# Exploring a minibinder against an Actinomycetes VOC family protein

Target, a VOC family protein from Actinomycetes: MIGRVDEVVVDCQSPAALAEFWSSVLGGEPVHRSDAWSFIDPPGWTRLAFQRVPENKQGKNRLHIDVHVEDVPAASDAAEALGAVRIGKIHIDSVGTFQVLQDPEGNEWCVVRAATGG

Starting minibinder: NRYEQAEERFRRSLEAADRALERDPGFSVEAVARNLILRVKREFGSAELAEQARQLYERARAENPTPEEAFRSYARSLLALLAKVN

Backbone model:
């Protein structure tokens, strides 16, 4: 073991806007250190920081956040209201339910709920 | 054009907010409004239009007794504002 997660950094075009979106999803008040750097401290999780970069996103992200929710259809509506885009339909199978989404800058993520064991 | 596509995405977000309120009375329409204002700047490339959208929300909040009524009034005014851009 070399260390532990200190924060997750998302490279983006609009740090303040993306921090506001993810604050609305995960909680934590946005902190704007500059036009190029914002972050949130979601309850019970590591800091999520947003760093301005000149590059646009290309291709699918190699890191994907799964957000646990109690009701995937309801969470999908809430995320879309906040500026997310739905990708495909809600998937339901024996292990659970999920909806693939993109955040306002096109980063893929999901709202998920594991199947209720009973 | 891209502004018509942006306006449609805003309309879909406002419709999703109505569904979210139906499912969860604790859903924050104020969070939706904050996100919409920032999206106006990004989607239309205009700080002035984003400030107009912010002023529309503040006016709607001042003129209506509940956040939900203010949000519905704001939604209509925002869509009208965005339609004038093209």
């Amino acid at each position: 073991m070399i260390g532990r997660v200190d924060e997750v950094v998302v490279d983006c075009q609009s740090p303040a806007a993306l921090a506001e979106f993810w604050s609305s999803v995960l909680g934590g008040e946005p902190v704007h250190r500059s036009d190029a750097w914002s972050f949130i401290d979601p309850p019970g999780w590591t800091r999520l920081a947003f760093q301005r970069v000149p590059e646009n996103k290309q291709g699918k992200n190699r890191l994907h956040i799964d957000v646990h929710v109690e009701d995937v259809p309801a969470a999908s509506d809430a995320a879309e209201a906040l500026g997310a885009v739905r990708i495909g339909k809600i998937h339901i199978d024996s292990v659970g339910t999920f909806q693939v989404l993109q955040d306002p800058e096109g980063n893929e993520w999901c709202v998920v709920r594991a199947a209720t064991g009973g | 054009n891209r502004y018509e596509q942006a306006e449609e995405r805003f309309r879909r977000s406002l419709e999703a907010a109505d569904r979210a309120l139906e499912r969860d009375p604790g859903f924050s329409v104020e969070a939706v409004a904050r996100n919409l204002i920032l999206r106006v700047k990004r989607e239309f490339g205009s700080a002035e239009l984003a400030e107009q959208a912010r002023q529309l929300y503040e006016r709607a909040r001042a003129e209506n007794p509940t956040p939900e009524e203010a949000f519905r009034s704001y939604a209509r005014s925002l869509l009208a504002l965005l339609a004038k851009v093209n």

Every structure and binding outcome described here is predicted by computation, not measured.

## A17->R, A20->F and A31->L

In binder helix 1, A17 grazes target A81 and A20 rests against target D77 and A78. In helix 2, A31 skims target S24 and L82. What happens when all three grow?

Prediction: Predicted affinity is much lower, so the starting design remains the parent sequence, the basis for the next candidate. The binder cannot be placed reliably. Crowding is plausible, but no single mutation can be blamed.

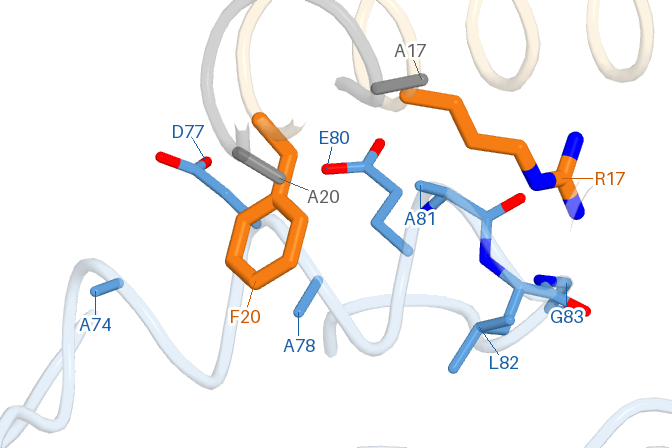
A20->F and A17->R overlaid on the parent's pose near target D77, A78 and A81, with old side chains gray, new ones orange and target residues blue. Here and below, any dashes link polar atoms that lie close in one sampled model; some don't hold up in repeat predictions, and the text doesn't count them.

## R42->A

Binder R42, in helix 2, lies against target P104 and hydrogen-bonds to its backbone. How does a small alanine compare?

Prediction: The calculation favors this candidate, which becomes the parent sequence. A42 only brushes target S14 and A17, so contacts do not explain the gain. Perhaps confining a long, charged side chain costs more than its hydrogen bond returns.

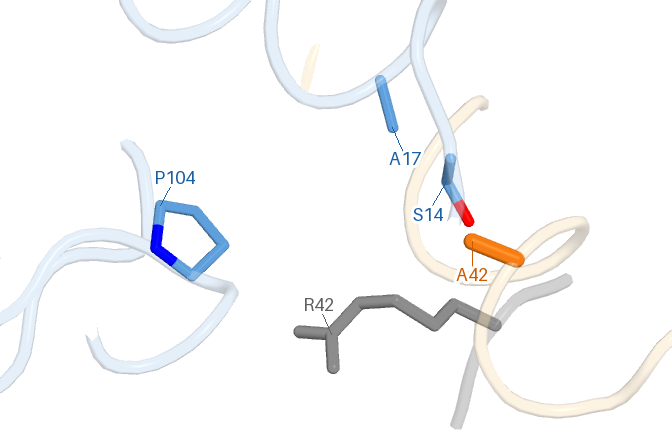
R42->A with target S14, A17 and P104.

## A42->L

Binder A42 hardly reaches target S14 and A17. What does a larger nonpolar side chain do?

Prediction: Predicted affinity is about the same, and alanine stays. L42 reaches target P104 and E105, suggesting that there is room here but little reward for filling it.

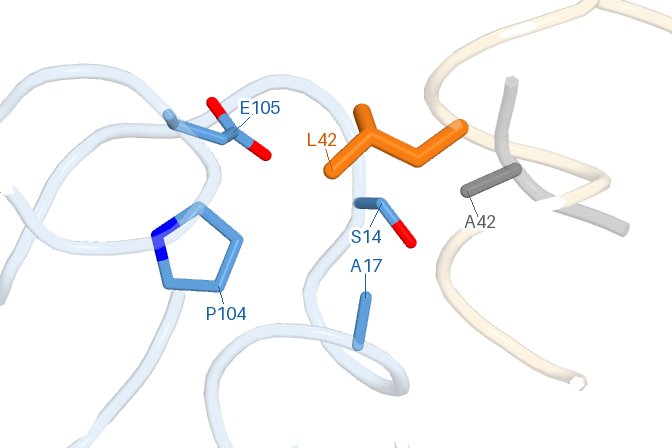
A42->L with target S14, A17, P104 and E105.

## E7->R, A20->V and E68->L

Binder A20 sits against target D77, while binder E7 (helix 1) and E68 (helix 4) have no lasting target contact. What follows from modestly enlarging the alanine and replacing both glutamates?

Prediction: The predicted effect is positive, and all three mutations enter the parent sequence. V20 still meets target D77, while R7 and L68 stay off the interface. Binder R12 gains a salt bridge to target E80, and binder A17 and F27 settle against target A81 and L82 respectively, although binder S13, R19 and R23 lose some packing. Valine may adjust how helix 1 sits, but its contribution is not isolated.

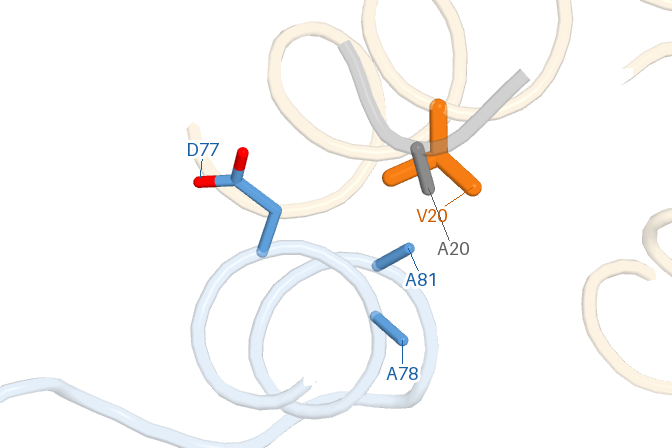
A20->V with target D77, A78 and A81.

## A70->I

Binder A70, in helix 4, makes no consistent contact with the target. Does extra bulk there matter?

Prediction: The calculation is essentially indifferent, and A70 is retained. Isoleucine also stays clear of the target. The salt bridge from binder R12 to target E80 disappears, which suggests it contributes little.

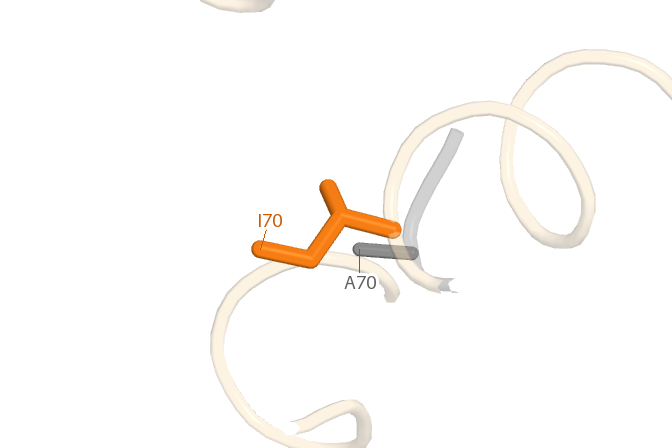
A70->I, with no target residue near enough to draw.

## F27->H

From a binder loop, F27 nestles against target A78 and L82. How does a more polar ring fare?

Prediction: Histidine is strongly disfavored by the calculation and is dropped. H27 has no stable hold on the target, and binder L38 loses contact with target A16. The nonpolar patch at target A78 and L82 probably needs a hydrophobic partner.

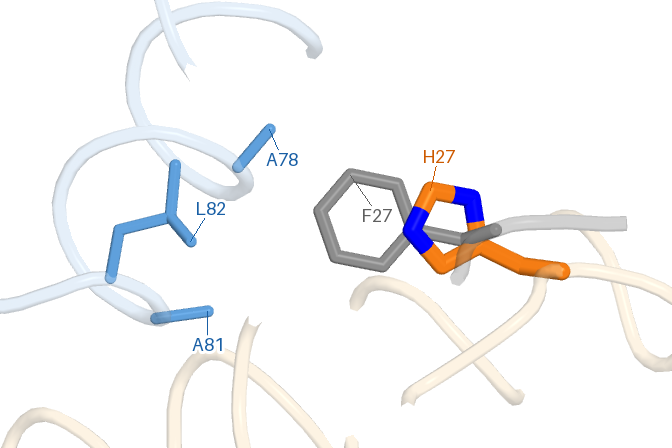
F27->H with target A78, A81 and L82.

## F27->V, R34->K and A42->L

Binder F27 covers target A78 and L82. In helix 2, R34 leans on target E20 and forms a salt bridge with it, while A42 grazes target S14 and A17. What if all three change?

Prediction: The predicted effect is strongly negative, and the parent sequence stands. No dependable binding arrangement emerges. Since A42->L alone is neutral and lysine keeps the charge, valine's short reach is the likeliest cause, though untested alone.

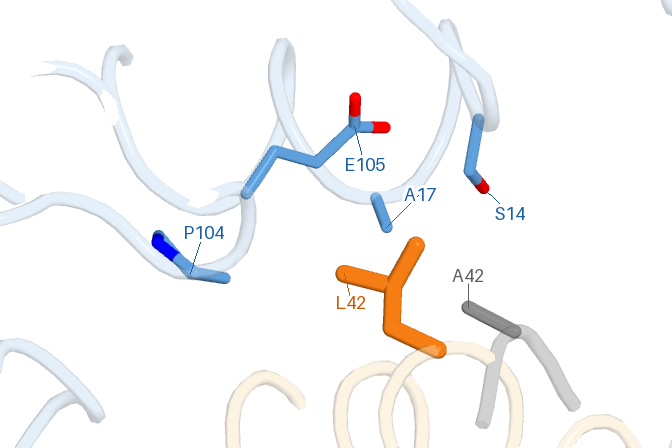
A42->L with target S14, A17, P104 and E105.

## N35->Q

Binder N35, in helix 2, touches target E20 and hydrogen-bonds to target S24 and the backbone of target F21. What does lengthening it by one carbon do?

Prediction: Predicted affinity is far lower, so N35 stays. Q35 contacts target E20, F21 and L82 but trades the original hydrogen bonds for bonding to the E20 backbone. The amide apparently needs asparagine's exact reach.

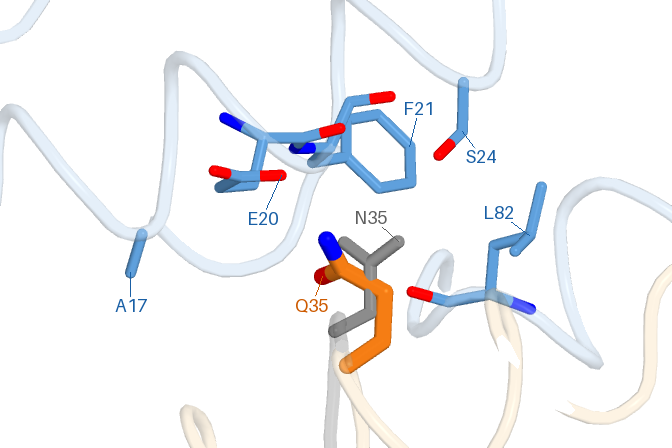
N35->Q with target E20, F21, S24 and L82.

## R23->E

Binder R23, in helix 1, forms a salt bridge with target D77. What comes of reversing its charge?

Prediction: This mutation is disfavored by the calculation and left behind. E23 makes no persistent target contact, probably because an attraction to the acidic D77 has become a repulsion.

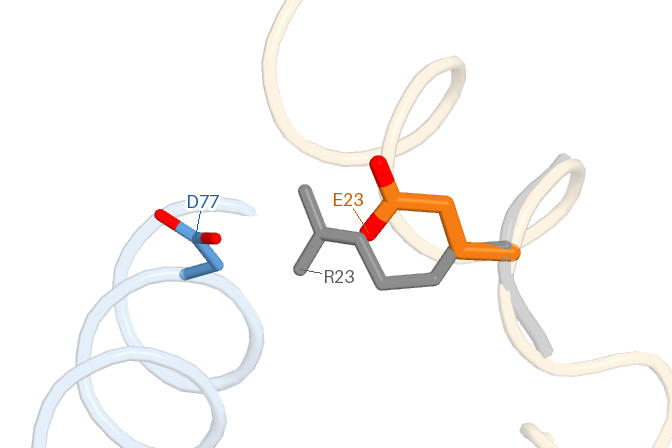
R23->E with target D77.

## N35->I

Binder N35 hydrogen-bonds to target S24 and the F21 backbone. How does a branched, nonpolar side chain compare?

Prediction: Isoleucine has a large negative predicted effect and is not kept. It fits against target E20, F21 and L82, but its side chain cannot form hydrogen bonds. Added packing seems a poor substitute for them.

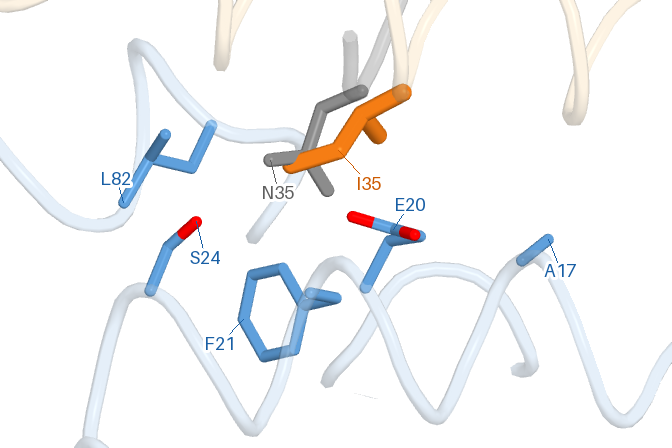
N35->I with target E20, F21, S24 and L82.

## A42->E

Binder A42 lies just within reach of target S14 and A17. What does an acidic residue do here?

Prediction: Predicted affinity is lower, and alanine remains. E42 touches and hydrogen-bonds to target S14, but binder R12 and L38 lose their contacts with target E80 and A16 respectively. As with arginine, drawing a charge partly out of water may outweigh the bond it makes.

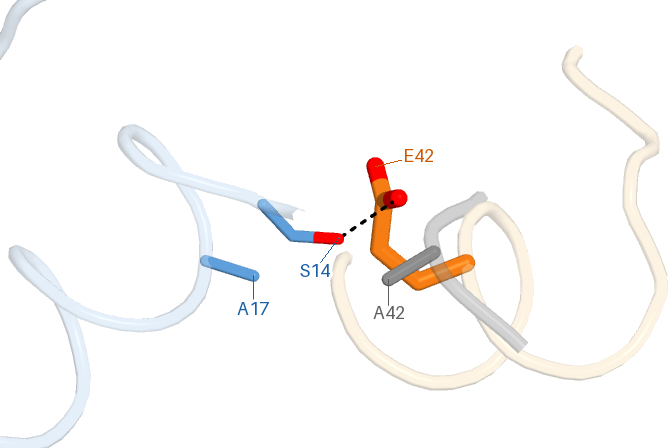
A42->E with target S14 and A17.

## F27->Y

The ring of binder F27 lies on target A78 and L82. What difference does a hydroxyl group make?

Prediction: The calculation disfavors tyrosine, though less than histidine, and F27 stays. Y27 holds on to target A78 but loses L82. The polar hydroxyl may pull the ring partly off the patch.

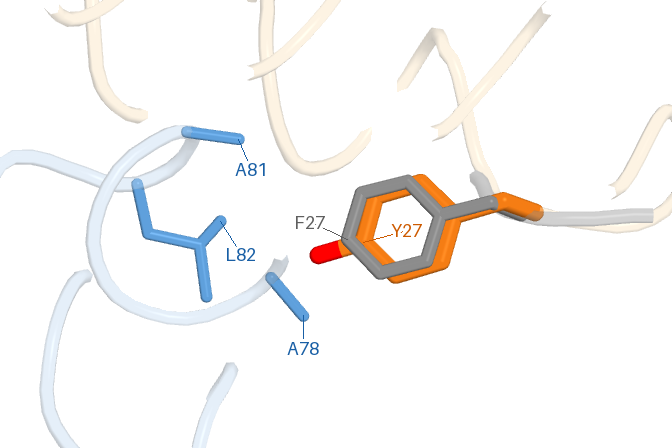
F27->Y with target A78, A81 and L82.

## R12->G, F27->L and R34->K

Binder R12 (helix 1) and R34 form salt bridges with target E80 and E20 respectively, and binder F27 meets target A78 and L82. How do three smaller residues fare?

Prediction: This candidate has much lower predicted affinity and is set aside. L27 and K34 keep their predecessors' partners, while G12 scarcely reaches target E80. The contacts do not explain so large a drop. Glycine may destabilize the helix, or leucine may fill the site less well than a ring.

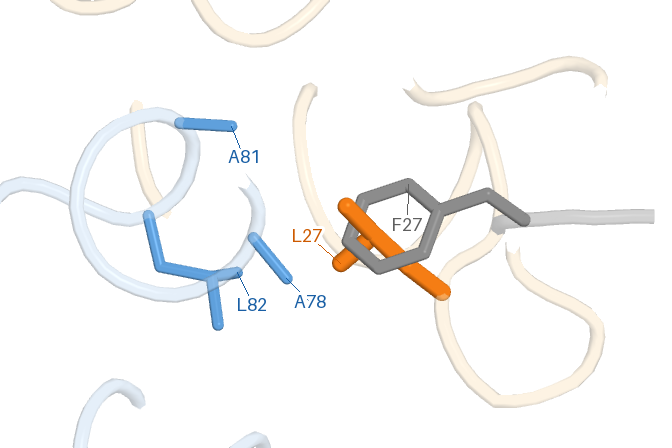
F27->L with target A78, A81 and L82.

## S13->Q, N35->I and A42->I

Binder S13, in helix 1, hydrogen-bonds to the backbone of target E80. Binder N35 bonds to target F21 and S24, and binder A42 skims target S14 and A17. What happens when they change together?

Prediction: The predicted effect is negative, leaving the parent sequence unchanged. Q13 hydrogen-bonds to the backbone of target A81 and touches A81 and G83, I35 meets target E20, F21 and L82, and I42 rests on target S14. The drop is smaller than for N35->I alone, so one or both companions may partly offset the missing asparagine.

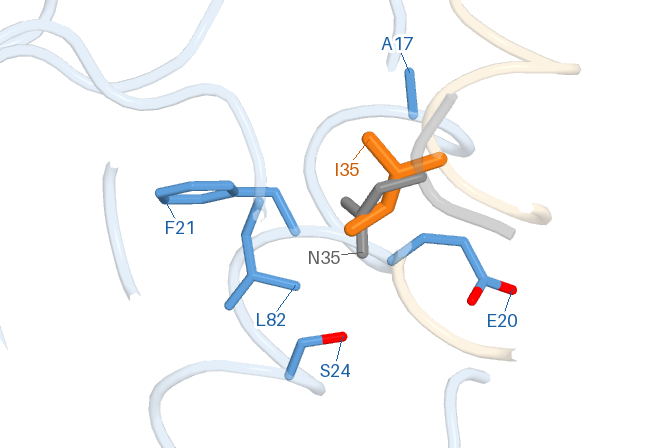
N35->I with target E20, F21, S24 and L82.

## S13->I, A31->N and R34->L

Binder S13 bonds to the backbone of target E80, binder A31 brushes target S24 and L82, and binder R34 pairs with target E20. Where does replacing all three lead?

Prediction: Predicted affinity is roughly unchanged, and the mutations are not adopted. I13 meets target G83, N31 remains marginal, and L34 touches target E20 without a salt bridge. Binder V20 and F27 gain packing against target A81, and binder R39 hydrogen-bonds to the backbone of target G83. These gains may balance the lost polar contacts.

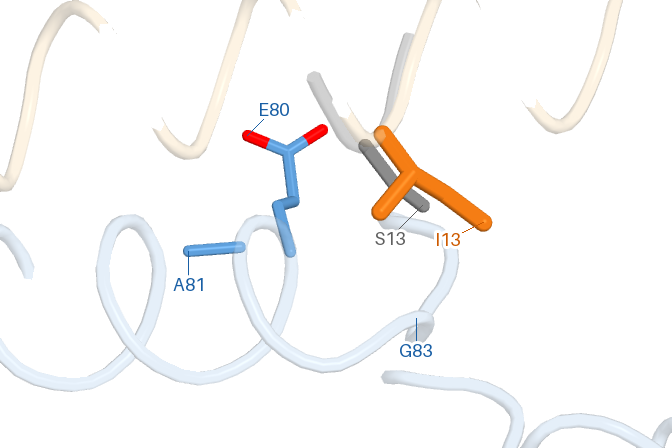
S13->I with target E80, A81 and G83.

## R12->I, A16->E and F27->H

In binder helix 1, R12 pairs with target E80 and A16 tucks against target E80 and A81. Binder F27 covers target A78 and L82. What does this reshuffling of charge and polarity do?

Prediction: The combination is heavily disfavored by the calculation and is discarded. Its position on the target is uncertain. F27->H is very costly alone, and placing a glutamate beside target E80 may add repulsion.

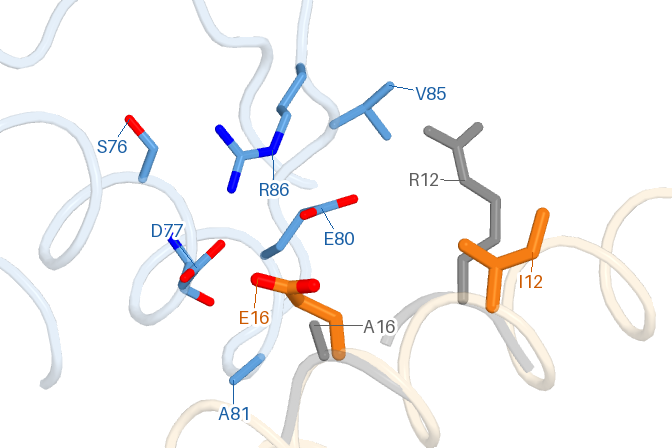
A16->E and R12->I overlaid on the parent's pose near target D77, E80, A81 and R86.

## N35->I, Y74->F and R76->E

Binder N35 hydrogen-bonds to target F21 and S24, whereas Y74 and R76, in binder helix 4, have no regular target partners. How does this combination fare?

Prediction: Predicted affinity is lower, and the parent sequence is kept. I35 again contacts target E20, F21 and L82 without hydrogen bonds, the probable cause. F74 and E76 remain off the interface, so contacts do not explain why the loss is milder than with N35->I alone.

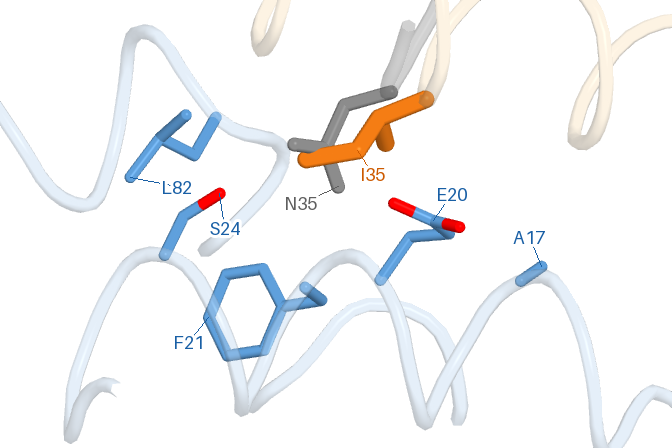
N35->I with target E20, F21, S24 and L82.

## The design with E7->R, A20->V, R42->A and E68->L

The best design carries these four mutations, and its predicted affinity is much higher than that of the start, with a confidently modelled interface.

Final sequence: NRYEQARERFRRSLEAADRVLERDPGFSVEAVARNLILRVKAEFGSAELAEQARQLYERARAENPTPLEAFRSYARSLLALLAKVN

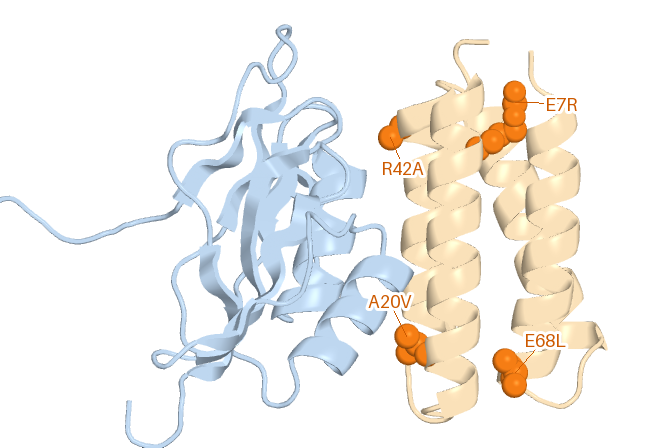
The whole final complex, with the target pale blue, the binder pale orange and side chains that differ from the start as orange spheres.

## What this target wants from a binder

The predictions most clearly favor phenylalanine at binder position 27, covering target A78 and L82, and asparagine at 35, hydrogen-bonding to target S24 and the F21 backbone. They also favor arginine over glutamate at 23, opposite target D77.

Compact binder residues A16, A17 and V20 face the target helix bearing D77, E80 and A81, while binder L38 and R39 add packing. At binder position 42, an uncharged residue is preferred, and alanine is enough. The polar contacts of binder R12, S13 and R34 appear more negotiable.

The calculations argue against polar rings at binder position 27, a longer or nonpolar side chain at 35, either charge at 42, and enlarging 17, 20 and 31 together.